# Fitting a helical minibinder to a nuclease-like protein

A single tryptophan sits near the end of the chain of our target, a nuclease-like protein from the Microgenomates group. Together with nearby helix and loop residues, it forms the surface considered here for a three-helix minibinder of 92 residues.

Target sequence: MATETIRIDKSTEKVVRIIDGDTFEINGGIKVRLIGIDTPEMKNRNMTIDCFALEAKQKLESLLVGKEVFLIKDVSETDKYGRLLRYAFLGDEMINDTLVKGGYAKISTFPPDVKFKDQLLVSERQARESNSGLWSTCE

Starting binder: NSEEYYEKIIDIFAKEFVKYFKKFKKIIKKYPGYNSKKEKKLYSKFRKEAFNFLSEVLENEDLTEDELEEKIIKAFEKILKKYEKELKKEKR

All structures here are models, and every effect on binding is computed from them rather than measured. Each mutant carries one replacement in the binder and is compared with the current lead, the best design so far. The starting design is the first lead, and it has no reliable placement on the target.

## L58Y

Problem: Leu58, in the binder's second helix, has no assignable contacts. What happens with a larger, aromatic tyrosine?

Solution: Predicted affinity is about the same, so the lead stays. The placement remains uncertain, leaving no contacts to interpret.

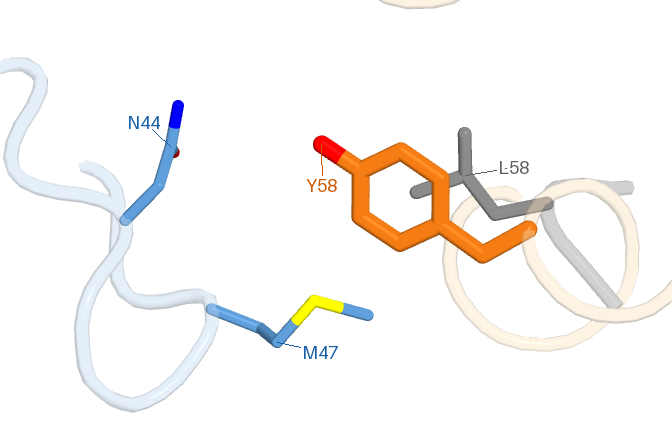
L58Y near target Asn44 and Met47, with the old side chain in gray, the new one in orange and target residues in blue. In every panel, a dashed line is a polar contact in that particular model; a bond that most other predictions lack is treated as absent in the text.

## V18M

Problem: Binder Val18 lies in the first helix, its partners unknown. How does a longer, flexible methionine compare?

Solution: The mutant is expected to be a weaker binder. With its placement also unresolved, contacts cannot say why.

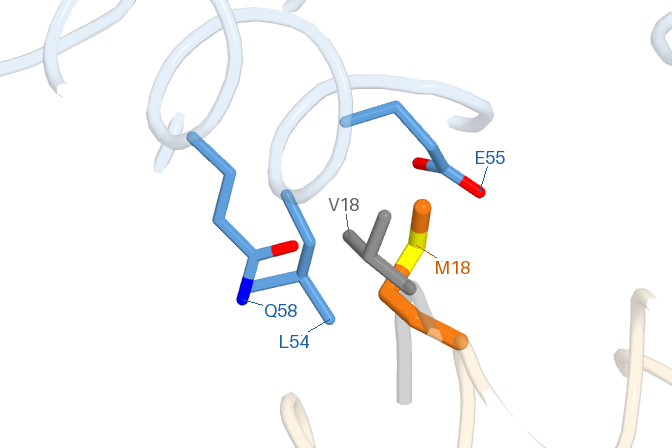
V18M beside target Leu54, Glu55 and Gln58.

## V18F

Problem: What about a rigid phenylalanine ring in place of the same valine?

Solution: This is computed to be unfavorable, again without a dependable complex. Both replacements are larger than valine, so room may be limited.

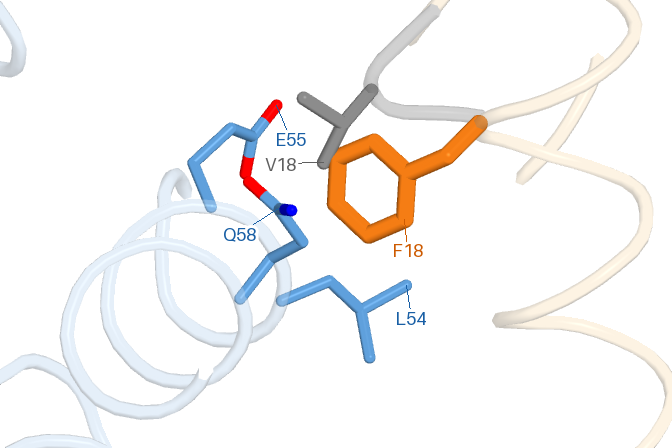
V18F beside target Leu54, Glu55 and Gln58.

## R47H

Problem: Binder Arg47, in the second helix, has no established partners. What does a shorter, mostly neutral histidine do?

Solution: Predicted affinity is lower, and the docking stays uncertain. Arginine's reach or charge may matter.

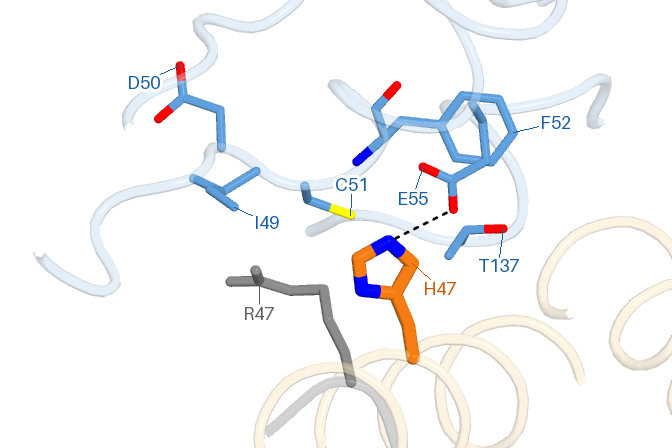
R47H with target Ile49, Asp50, Cys51, Phe52, Glu55 and Thr137.

## F21R

Problem: The contacts of binder Phe21, in the first helix, are likewise undefined. What follows from trading its ring for a charged arginine?

Solution: Weaker binding is expected, and no clear placement emerges. The position may need a nonpolar side chain.

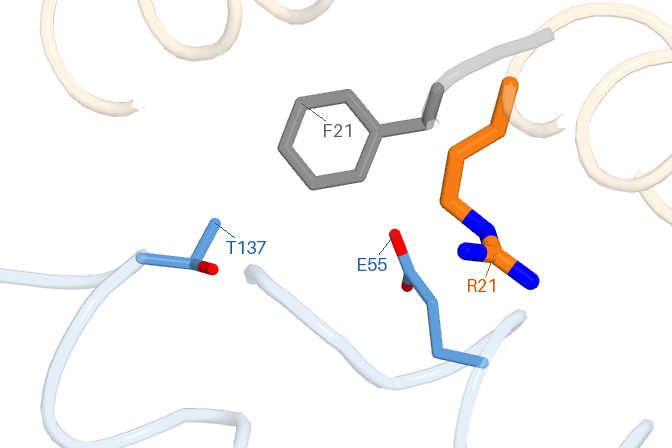
F21R near target Glu55 and Thr137.

## F17N

Problem: Binder Phe17, one turn earlier, also lacks known partners. How does a small, polar asparagine fare?

Solution: It is computed to be unfavorable, with the complex still unresolved. Asparagine removes an aromatic surface and suits helices poorly, and either could contribute.

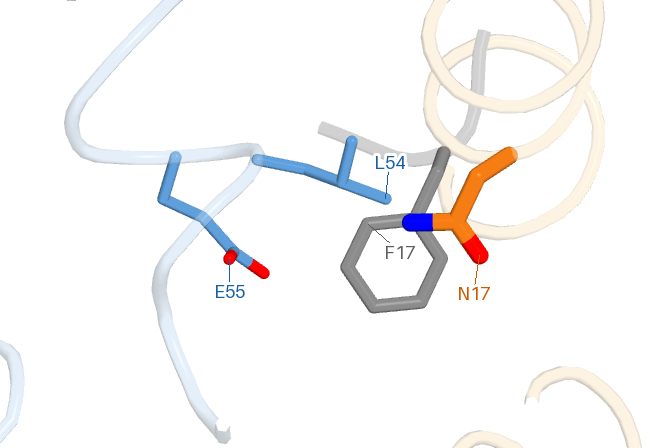
F17N near target Leu54 and Glu55.

## F76L

Problem: Binder Phe76 sits in the third helix, with no assignable target contacts. What changes with a smaller, still nonpolar leucine?

Solution: The mutant is expected to be a stronger binder and becomes the current lead. It now takes a definite position on the target, yet Leu76 makes no lasting contact there. The effect is probably indirect, perhaps through how the binder's helices fit together.

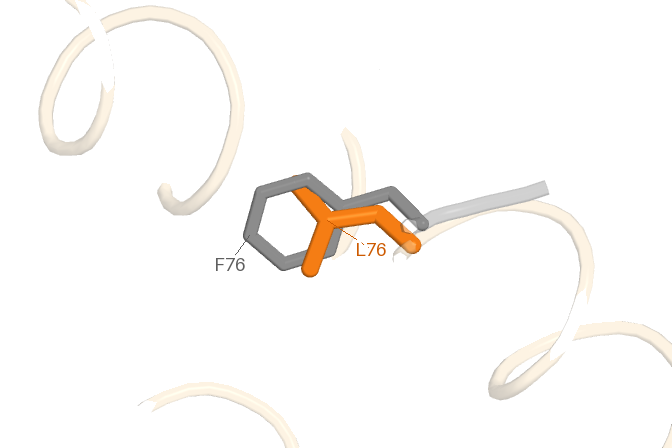
F76L, with no target residue close enough to be drawn.

## I10A

Problem: In the current lead, Ile10 of the first helix rests against the target's loop residue Met47. What if it shrinks to alanine?

Solution: Predicted affinity is far lower, and the definite placement disappears. A methyl group probably cannot reach the methionine and bury nonpolar surface as isoleucine does.

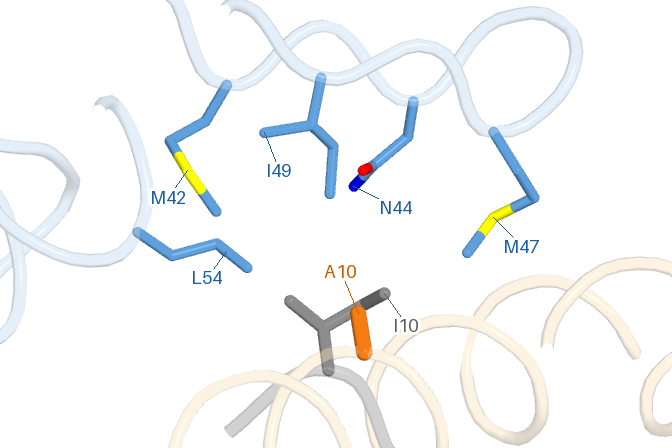
I10A among target Met42, Asn44, Met47, Ile49 and Leu54.

## Y43N

Problem: Tyr43, in the binder's second helix, lies against target Thr137. How does asparagine serve here?

Solution: The replacement is computed to be strongly unfavorable. The model no longer settles on a complex, plausibly because a short amide cannot cover the threonine as a broad ring does.

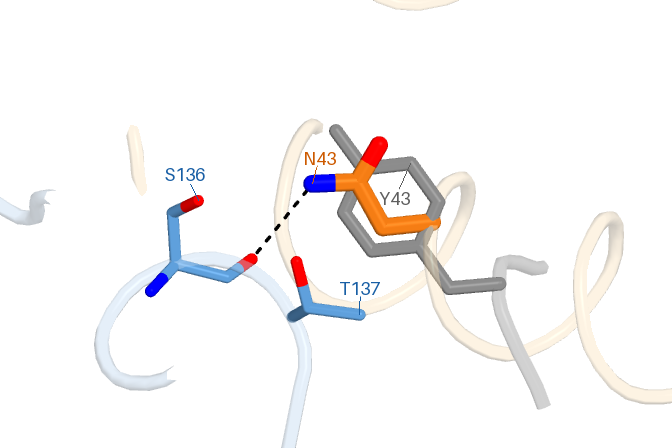
Y43N beside target Ser136 and Thr137.

## A14N

Problem: Binder Ala14, in the first helix, touches Leu54 on a target helix. What is the effect of a larger, polar asparagine?

Solution: A much weaker binder is expected, with no reliable docking. The helices probably approach too closely here for the added bulk.

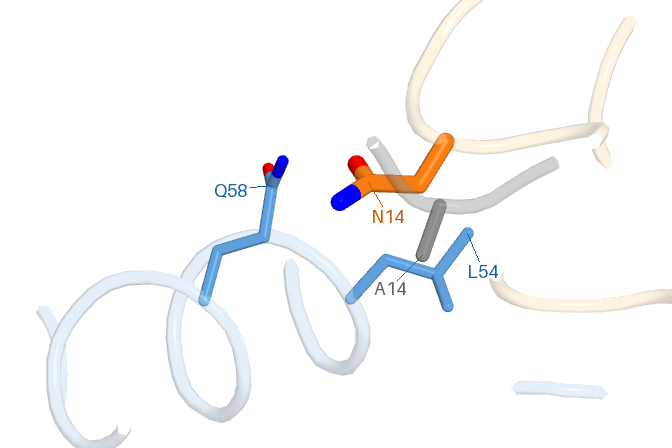
A14N near target Leu54 and Gln58.

## K40H

Problem: Lys40, in the binder's second helix, hydrogen-bonds to the backbone of target Trp135 and Cys138 and lies along Ser136, Cys138 and Glu139. What does histidine make of this spot?

Solution: Predicted affinity is much lower, and the placement becomes uncertain. Lysine's long, positive side chain suits the exposed carbonyl oxygens at the end of a helix, and histidine likely lacks the reach and charge.

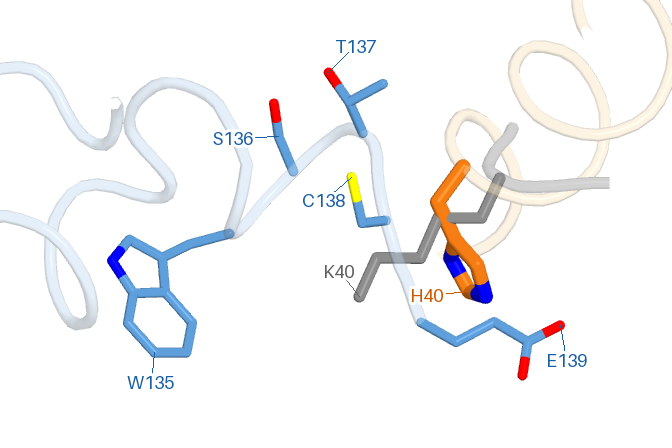
K40H with target Trp135, Ser136, Thr137, Cys138 and Glu139.

## F17Y

Problem: Binder Phe17 now leans on target Leu54. What does adding a hydroxyl to its ring do?

Solution: The replacement is computed to be favorable and joins F76L in the current lead. Tyr17 keeps the leucine contact, while binder Arg47 loses a hydrogen bond to the backbone of target Asp50. These contacts do not explain the gain, though the contrast with asparagine suggests that the ring matters.

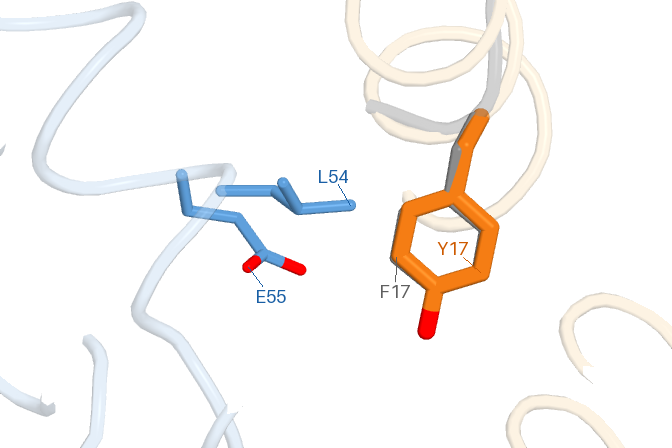
F17Y near target Leu54 and Glu55.

## A14I

Problem: Binder Ala14 still meets target Leu54. How does a branched, nonpolar isoleucine compare?

Solution: Predicted affinity is far lower, and the complex loses its definition. Since polar and nonpolar replacements both fare badly, size is the likely obstacle.

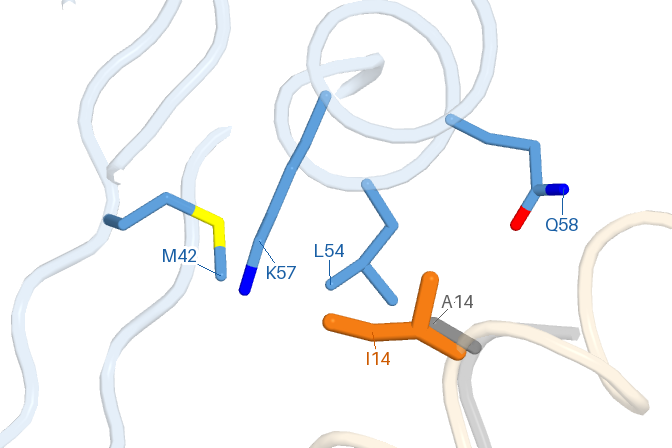
A14I among target Met42, Leu54, Lys57 and Gln58.

## R47F

Problem: In the current lead, binder Arg47 lies against the target's loop residue Cys51. What happens with phenylalanine?

Solution: The mutant is expected to bind much more weakly and has no dependable placement. Like histidine, this ring may be a poor match for a loop that favors a long, flexible, charged partner.

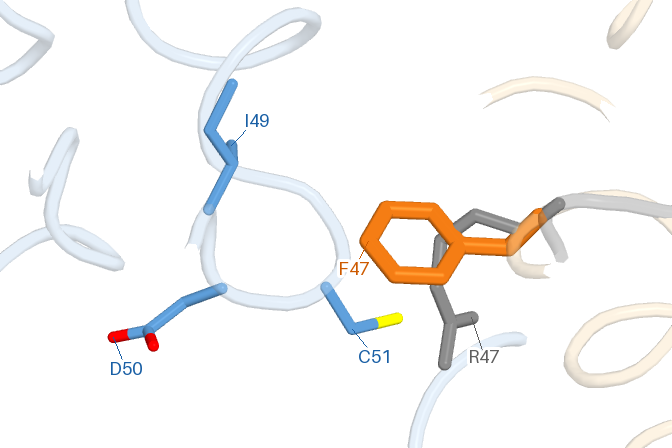
R47F beside target Ile49, Asp50 and Cys51.

## F13A

Problem: Phe13, in the binder's first helix, also touches target Leu54. What results from cutting it back to alanine?

Solution: Predicted affinity is lower, so the lead stays. Ala13 has no persistent target contact, while binder Val18 gains one with that leucine. The new contact apparently does not make up for the lost ring.

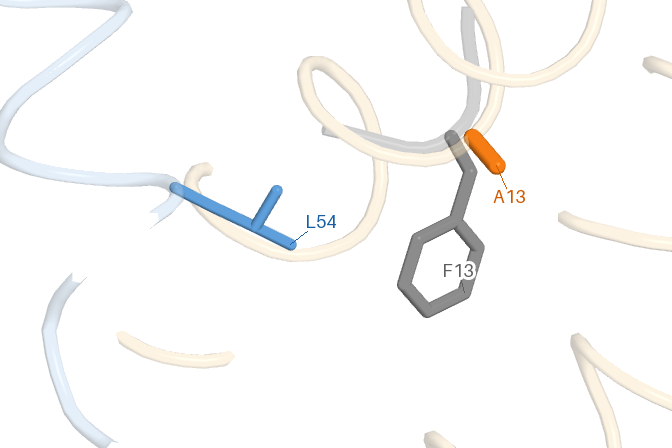
F13A near target Leu54.

## L58V

Problem: Binder Leu58 now rests against target Met47. What does a shorter, branched valine do?

Solution: A much stronger binder is expected, and the current lead now carries F17Y/L58V/F76L. Val58 keeps the methionine contact. In addition, binder Tyr6 meets target Arg45 and Met47, and binder Ile10 meets target Asn44. The smaller side chain may let this loop settle closer to the first helix, an opening that the bulky tyrosine would not have offered.

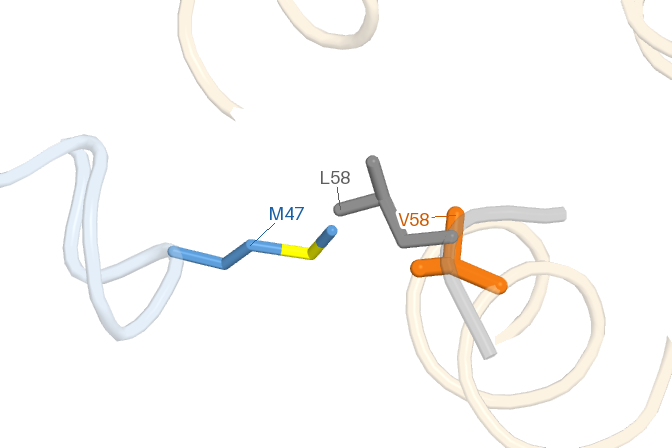
L58V beside target Met47.

## R47F with Val58 present

Problem: Binder Arg47 now hydrogen-bonds to the backbone of target Ile49 and lies along Asp50 and Cys51. How does phenylalanine fare in this setting?

Solution: It is again computed to be strongly unfavorable, and the placement is lost. Phenylalanine's ring can neither donate that hydrogen bond nor complement the nearby aspartate's charge, which probably adds to the cost.

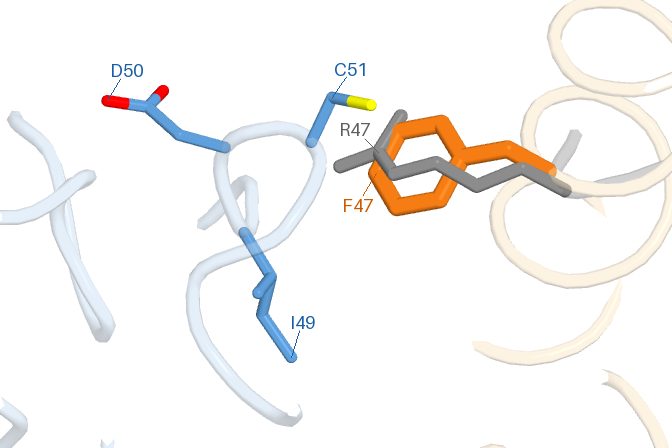
R47F in the Val58 background, with target Ile49, Asp50 and Cys51.

## K40N

Problem: Binder Lys40 retains its hydrogen bonds to the backbone of target Trp135 and Cys138, and its contacts with Ser136, Cys138 and Glu139. What about asparagine, another hydrogen-bond donor?

Solution: Predicted affinity is far lower, with no settled complex. As with histidine, being a donor seems insufficient without lysine's length and charge.

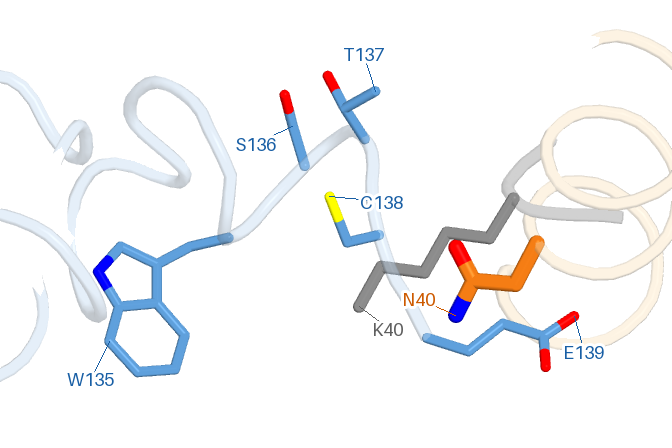
K40N with target Trp135, Ser136, Thr137, Cys138 and Glu139.

## What this target wants from a binder

The best design is F17Y/L58V/F76L. Its modelled interface is well defined, and it is expected to be a much stronger binder than the starting design.

Final binder: NSEEYYEKIIDIFAKEYVKYFKKFKKIIKKYPGYNSKKEKKLYSKFRKEAFNFLSEVVENEDLTEDELEEKIIKALEKILKKYEKELKKEKR

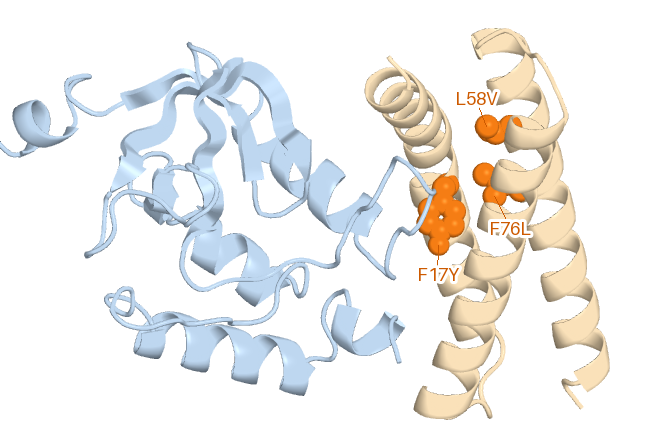
The whole final complex, with the target in pale blue, the binder in pale orange and the side chains that differ from the start as orange spheres.

Around target Leu54, the predictions favor a largely nonpolar cluster of binder Phe13, Ala14, Tyr17, Val18 and Phe51. They favor rings at 13 and 17, a very small side chain at 14 and modest bulk at 18.

The target loop bearing Met47 and Ile49 is met by binder Tyr6, Ile10, Phe51, Leu54 and Val58. Here the models prefer isoleucine to alanine at 10, and valine to leucine at 58. Target Thr137 is covered by binder Phe21 and Tyr43, where rings are preferred to the polar replacements tried.

Long, positive side chains are favored at binder positions 40 and 47, where lysine and arginine reach the target's backbone. Binder Glu7 and Asp11 form salt bridges with target Arg17 and Lys57, and binder Lys25 hydrogen-bonds to target Thr137. These three positions are untested, and Asp11 also sits near the like charge of target Glu61.

The predictions argue against crowding the target's helix, stripping the binder's nonpolar contacts, or swapping Lys40 and Arg47 for shorter or aromatic residues. They also favor leucine over phenylalanine at binder position 76, so residues away from the interface deserve attention too.